# Redesigning a minibinder against a glutathione peroxidase

The target is glutathione peroxidase from Pleistophoridae: MARKVSDEFYALSAKDMNGNDYKFEKLRDNVVLIINSATKCGFATTTFENLVALAERYHDKNLKILLFPCSQFRNQELEDSEKVRKNIERYSKEFIVFEKVDVKGENAHPVFKFLIKHLKGTITDNVKWNFTKFLIDQNGIPTKRYGPMEPVNVDDPLIEDLLADN

The starting binder: QEELEEMLEEELDEMEMKVFEEYDDQMQERDERRRNGEDNGNFEEEYEEIRQQRENYLREKEEEIRRKFEELLQ

Backbone model:
Amino acid sequence: MARKVSDEFYALSAKDMNGNDYKFEKLRDNVVLIINSATKCGFATTTFENLVALAERYHDKNLKILLFPCSQFRNQELEDSEKVRKNIERYSKEFIVFEKVDVKGENAHPVFKFLIKHLKGTITDNVKWNFTKFLIDQNGIPTKRYGPMEPVNVDDPLIEDLLADN
Amino acid sequence: QEELEEMLEEELDEMEMKVFEEYDDQMQERDERRRNGEDNGNFEEEYEEIRQQRENYLREKEEEIRRKFEELLQ
Repeated sequence: MARKVSDEFYALSAKDMNGNDYKFEKLRDNVVLIINSATKCGFATTTFENLVALAERYHDKNLKILLFPCSQFRNQELEDSEKVRKNIERYSKEFIVFEKVDVKGENAHPVFKFLIKHLKGTITDNVKWNFTKFLIDQNGIPTKRYGPMEPVNVDDPLIEDLLADN
Repeated sequence: QEELEEMLEEELDEMEMKVFEEYDDQMQERDERRRNGEDNGNFEEEYEEIRQQRENYLREKEEEIRRKFEELLQ
């Protein structure tokens, strides 16, 4: 069962901001944090500051942070993809930024359909706001979901444990 | 009944989204105060306090909605 879930994760792909297909096979052996983002959201500053701290703490470790811009929650993402990229890159160039996607509904991107299937929400399973975070271990197994109000702190014990073996 | 379960899930989704929207508004107000220099740098403490209040409110509203639907299922 874990092998099947892992195979499903690494079979995923998504288009980056240049329109190039990013194959999730490239994520093998990395701990992965996947987040739906929006530039104008009130959670943006706090969340990006947390992510910068993570990226700096684990710079030489196998951690990948993937950002999926999304407008579905109060239309809080910018229309201009170049401005989205520049805003995110001001925080860190270590983040992998994708094309804007839907994360909820029939047209949700396959990445988010996979994440919701394997990582349940606290009350219901749909993504309900910007900055929902999904942690996948180095074997491609979905491990933890953080709601919009849950920070991923630089000293998160689960992330420390997973990256201790890098 | 399946229809009631779908209605419950929809109402819970709508409630959660509304709570997050209100939290979003609070965080934007806080960030605006920070940019204007109107606070003593207690942003982490204020952030945690707001977050905790919203989590408690969320649990309260979830319980309220679930009780409503339990009564309908009688």

Every structure and change in binding here is computed, not measured.

## The first helix and the target's loops

The first variant puts lysine in place of the binder's Leu12, which lies against target Ile123 and Thr124, and glutamine in place of Met17, which meets target Phe73 and Lys128. Against the starting design, predicted binding is far weaker. Lys12 keeps only Ile123, and Gln17 shifts to target Trp129. Lost hydrophobic contact may explain it, though either change could be responsible.

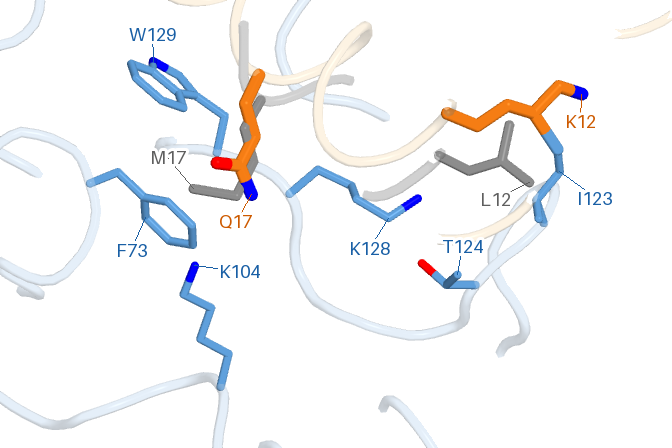
Lys12 and Gln17 near target Phe73, Ile123 and Trp129, with old side chains gray, new ones orange and target residues blue. In every panel, a dashed line is a polar contact in that particular model; the discussion ignores those that don't recur across predictions.

Next, isoleucine replaces Glu21, which pairs with target Arg74, and arginine replaces Tyr23, beside target Phe43 and Met149. This variant is predicted to bind about as well as the starting design, still the current lead. Both side chains keep their neighbors, and the salt bridge lost at 21 seems dispensable.

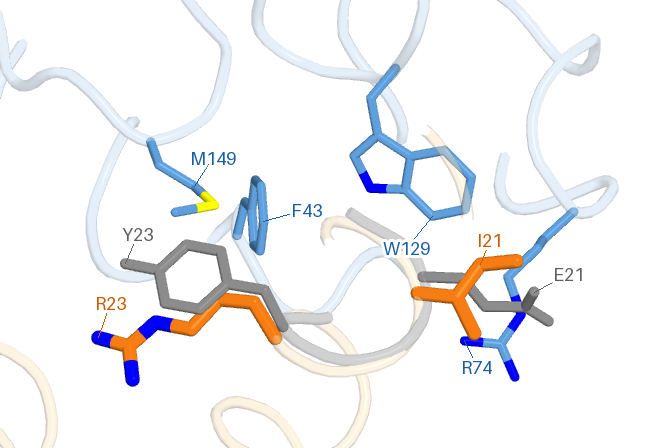
Ile21 and Arg23 with target Phe43, Arg74, Trp129 and Met149.

Let's talk about glycine in place of Asp25, another partner of target Arg74, and aspartate in place of Glu62, which reaches target Ile123 from the second helix. Modelled binding hardly changes. Asp62 still meets Ile123 while Gly25 has no lasting contact, so this salt bridge also looks optional.

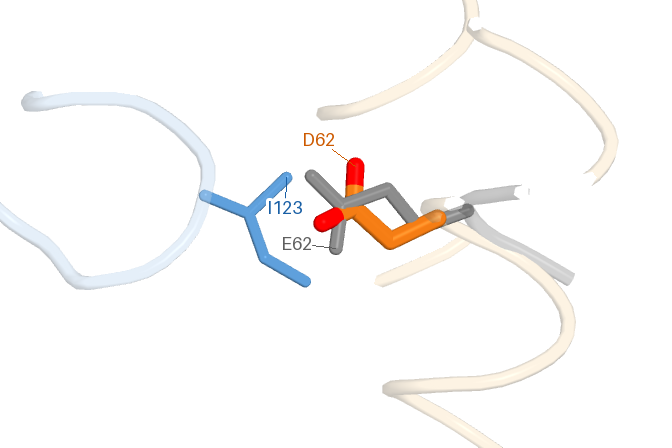
Asp62 beside target Ile123.

Now glutamine replaces Leu12, aspartate replaces Glu21 and valine replaces Glu55, residues that touch target Ile123, Arg74 and Met149 respectively, among others. Together they reduce predicted binding. Those contacts survive, but Gln12 loses target Thr124 and the binder's Asp24 lies less snugly against target Trp129, either of which might contribute.

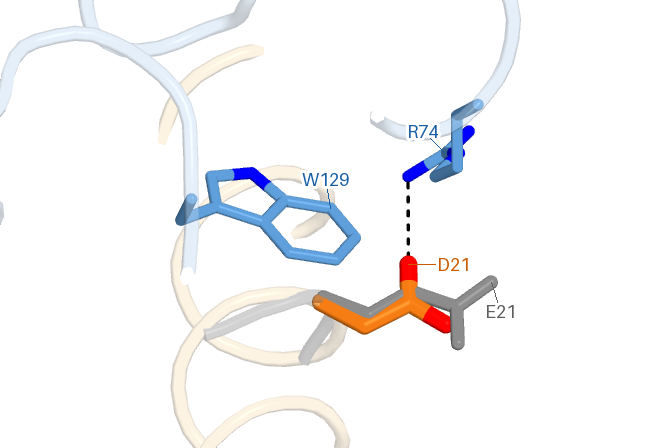
Asp21 with target Arg74 and Trp129.

Asp24 hydrogen-bonds to target Gln76, Trp129 and the Gly42 backbone. With valine there, and glutamine in place of Arg74's partner Glu21, the binder is expected to be far inferior. Gln21 still hydrogen-bonds to Arg74, but Val24 touches only target Phe43. Valine's side chain cannot hydrogen-bond, making it the likelier cause.

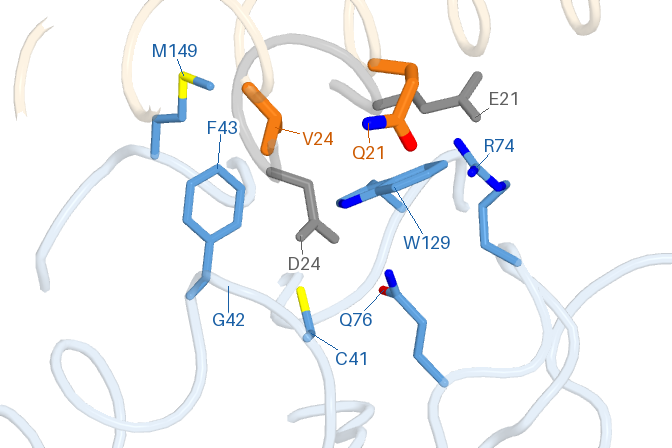
Val24 and Gln21 with target Gly42, Phe43, Arg74, Gln76 and Trp129.

## Around target Lys104, Lys128 and Gly42

Glutamate goes in place of Asp13, which bonds to target Thr124, Asn126 and Lys128, and asparagine in place of Asp31, which grazes target Gly42 and Thr45. The variant is predicted to bind more strongly, and becomes the current lead. The longer Glu13 reaches a salt bridge with target Lys104, and Asn31 hydrogen-bonds to the Gly42 backbone. Either could supply the gain.

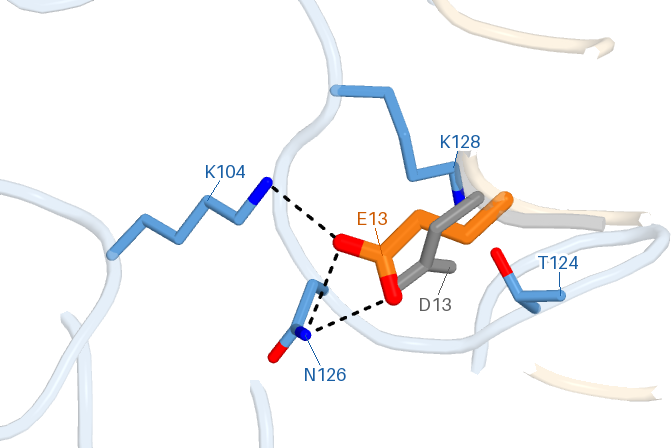
Glu13 among target Lys104, Thr124, Asn126 and Lys128.

Alanine then replaces Leu12, against target Ile123, and glutamine replaces Arg34, which pairs with target Glu49. Predicted binding roughly matches the current lead. Ala12 still touches Ile123 and Gln34 lets go, suggesting that neither leucine's bulk nor that salt bridge is essential.

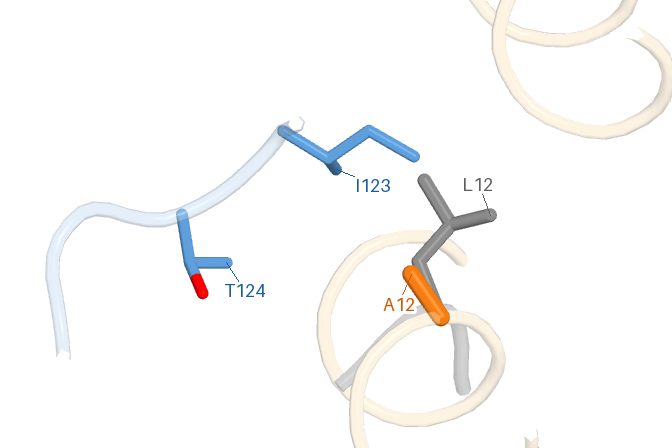
Ala12 near target Ile123 and Thr124.

The next variant has glutamate for Met17, by target Phe73 and Lys128, tyrosine for Phe20, against target Lys128, Trp129, Pro148 and Met149, and phenylalanine for Tyr23, by target Phe43. It is essentially no different in modelled binding. Both rings keep their contacts, and Glu17 trades Phe73 for a possibly compensating salt bridge to target Lys104.

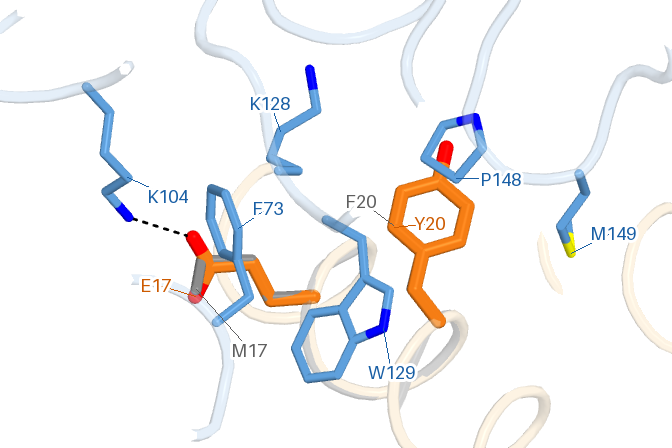
Tyr20 and Glu17 with target Phe73, Lys104, Lys128 and Trp129.

## Target Gly42 and Met149

Consider lysine in place of Gln28, which bonds to the target's Lys40 backbone, threonine in place of Asp39, a loop residue with no lasting target contact, and tyrosine in place of Arg51, by target Met149 and Pro151. The set helps predicted binding, and all three carry into the current lead.

Lys28 lies along target Cys41 and Gly42 and hydrogen-bonds to Gln76, despite the like charge of nearby Arg74. Tyr51 meets target Met149 and Glu150, the binder's Arg54 gains a bond to the target's Pro148 backbone, and Thr39 stays out of contact. Both patches plausibly fit better, but the credit cannot be divided.

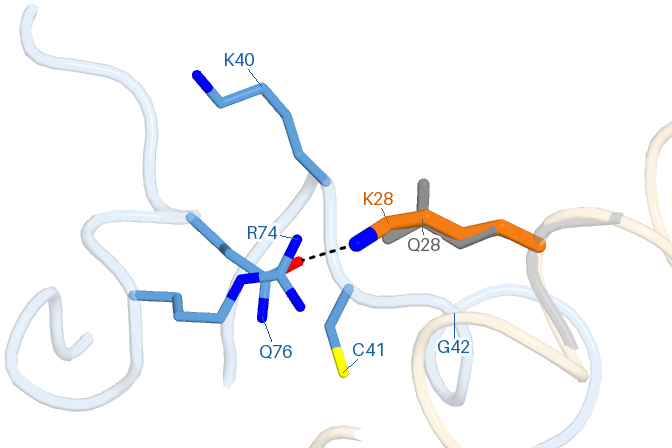
Lys28 with target Cys41, Gly42, Arg74 and Gln76.

Isoleucine in place of Met27, which spans target Gly42, Phe43 and Met149, comes with threonine in place of Asn31, bonded to Gly42. The pair reduces computed binding. Ile27 misses Met149, and Thr31 exchanges its hydrogen bond for contact with target Thr45. These shorter, branched side chains may lack the reach.

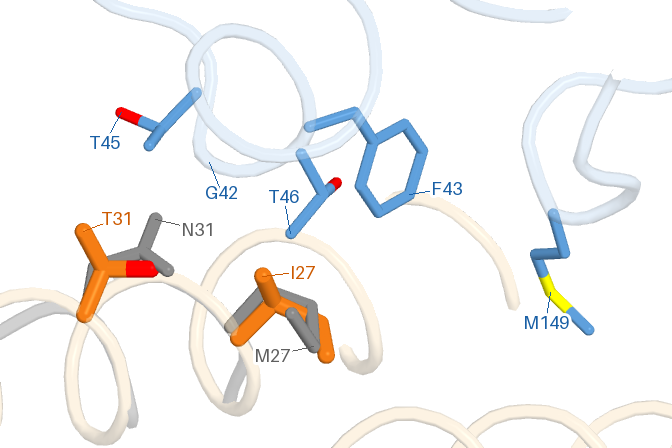
Ile27 and Thr31 with target Gly42, Phe43, Thr45 and Met149.

## The target loop from Thr122 to Trp129

Glu13 pairs with target Lys104, while Glu16 pairs with target Lys128 and hydrogen-bonds to Thr124. With aspartate at 13 and arginine at 16, the binder is predicted to be far inferior. No reliable bound arrangement emerges, so contacts offer no explanation, though arginine could repel Lys128.

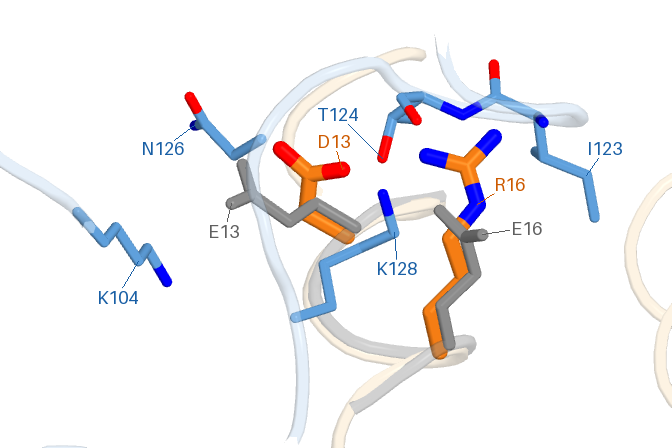
Asp13 and Arg16, overlaid on the current lead's pose, near target Lys104, Thr124 and Lys128.

Tryptophan takes the place of that same Glu16, and leucine replaces Glu62 beside target Ile123. This variant is expected to bind much less strongly. Leu62 keeps Ile123, and Trp16 lies against target Thr122, Ile123 and Lys128 without the salt bridge or hydrogen bonds. Bulk seems a poor substitute for those polar links.

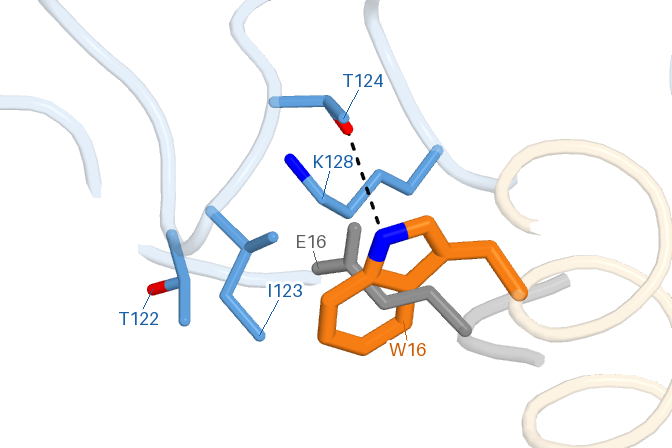
Trp16 with target Thr122, Ile123, Thr124 and Lys128.

Next come isoleucine for Met17, by target Phe73 and Lys128, phenylalanine for Tyr23, on target Phe43, and arginine for Tyr51, by target Met149 and Glu150. Against the current lead, predicted binding is weaker. Ile17 trades Phe73 for Trp129, Phe23 only skims the target, and Arg51 loses Glu150. Phe23 was tolerated earlier, which tentatively points to the other changes.

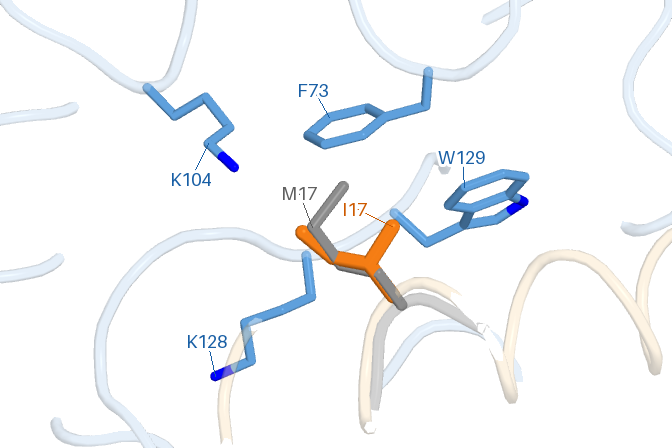
Ile17 with target Phe73, Lys128 and Trp129.

Valine replaces Glu16, partner of target Lys128, tyrosine replaces Asp24, bonded to target Gly42, Gln76 and Trp129, and phenylalanine replaces Glu62, by target Ile123. This is a much weaker predicted binder. Its placement is too uncertain to read contacts from, but removing both acidic anchors is a plausible cause.

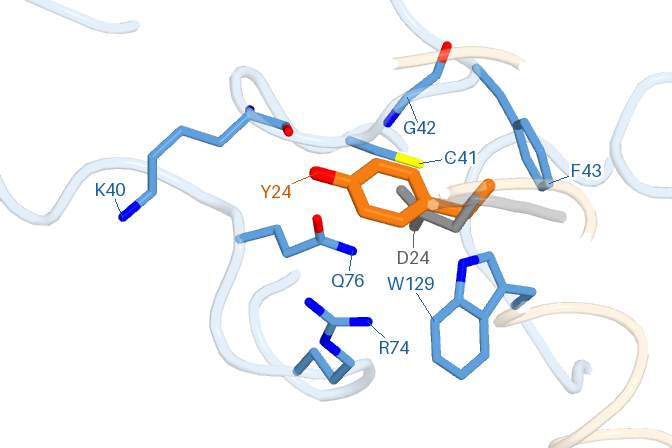
Tyr24, overlaid on the current lead's pose, near target Gly42, Gln76 and Trp129.

## Around target Ile123 and Trp129

Take leucine in place of Asp25, paired with target Arg74, and phenylalanine in place of Leu58, which brushes target Ile123. They leave modelled binding about the same. Leu25 makes no lasting contact, Phe58 settles against Ile123, and the binder's Glu16 switches its hydrogen bonding from target Thr124 to Thr122. Gains and losses may cancel.

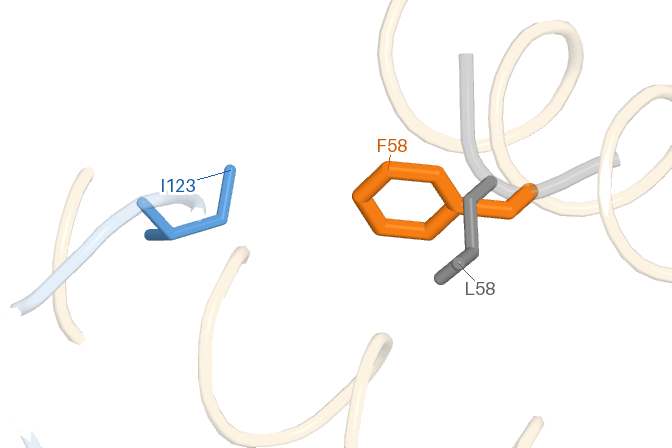
Phe58 beside target Ile123.

Tyrosine now replaces Glu9, against target Thr124, isoleucine replaces Phe20, on target Lys128, Trp129 and Pro148, and histidine replaces Asn31, bonded to target Gly42. The combination reduces predicted binding. Tyr9 moves to target Ile123, Ile20 gives up Lys128 while adding Phe43 and Met149, and His31 touches Thr45. Losing the ring at 20 or the hydrogen bond at 31 could matter.

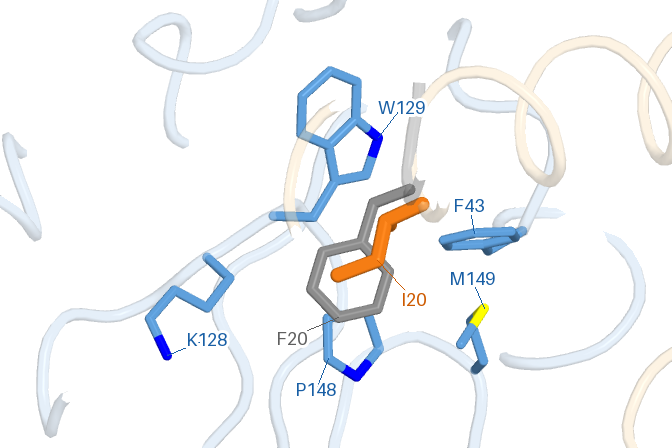
Ile20 among target Phe43, Lys128, Trp129, Pro148 and Met149.

With alanine for Leu12, aspartate for Glu13 and arginine for Asp25, which meet target Ile123, Lys104 and Arg74 respectively, the binder is expected to be far inferior. Ala12 keeps Ile123, Asp13 pairs with target Lys128 instead of Lys104, and Arg25 finds no partner. Since Ala12 was tolerated before, the shortened acid or a positive charge near Arg74 is more suspect.

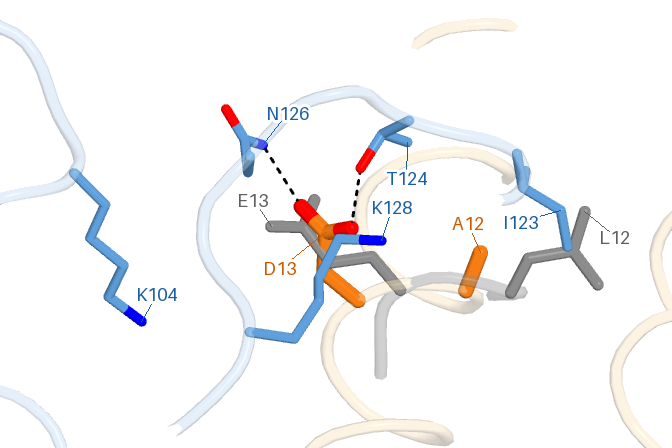
Asp13 and Ala12 with target Lys104, Ile123, Asn126 and Lys128.

Aspartate goes in place of Glu9, on target Thr124, and threonine in place of Glu62, on target Ile123. The variant is predicted to bind much less strongly. Asp9 keeps Thr124, Thr62 only grazes Ile123, and the binder's Arg54 loses its bond to target Pro148. These small shifts do not explain so large a drop.

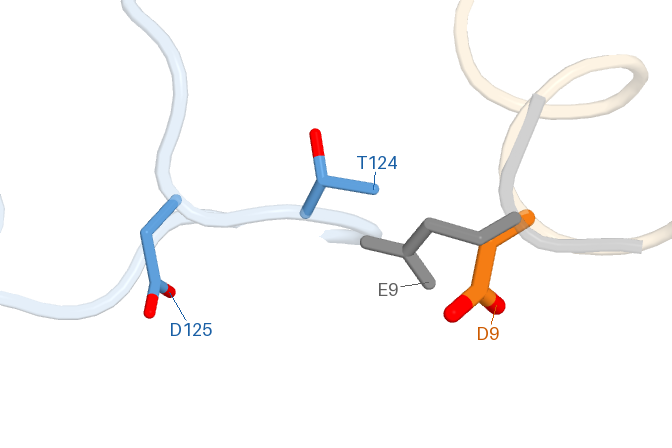
Asp9 near target Thr124 and Asp125.

## What this target wants

The best design overall carries Glu13, Lys28, Asn31, Thr39 and Tyr51. It has a confidently modelled interface and is predicted to bind better than the start.

Its sequence: QEELEEMLEEELEEMEMKVFEEYDDQMKERNERRRNGETNGNFEEEYEEIYQQRENYLREKEEEIRRKFEELLQ

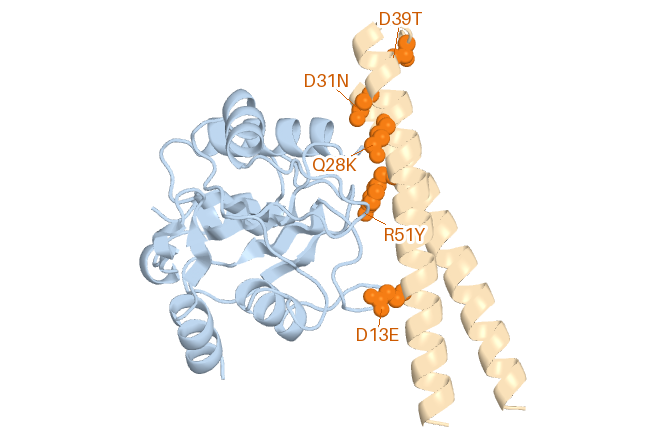
The final complex, with the target pale blue, the binder pale orange and changed side chains as orange spheres.

The predictions favor acidic anchors on the binder's first helix: Glu13 reaching target Lys104, Glu16 holding target Lys128 and the neighboring threonines, and Asp24 hydrogen-bonding to target Gly42, Gln76 and Trp129. Between these anchors, they favor an aromatic ring at 20. Farther along, the preferred set is flexible Met27, long Lys28 and hydrogen-bonding Asn31 around target Gly42, with Tyr51 on the second helix against target Met149.

The binder's salt bridges from 21, 25 and 34 each appear expendable. The predictions argue against removing the acids at 16 or 24, shortening Glu13, or putting lysine or glutamine at 12. Every variant changes several residues, so these preferences remain inferences.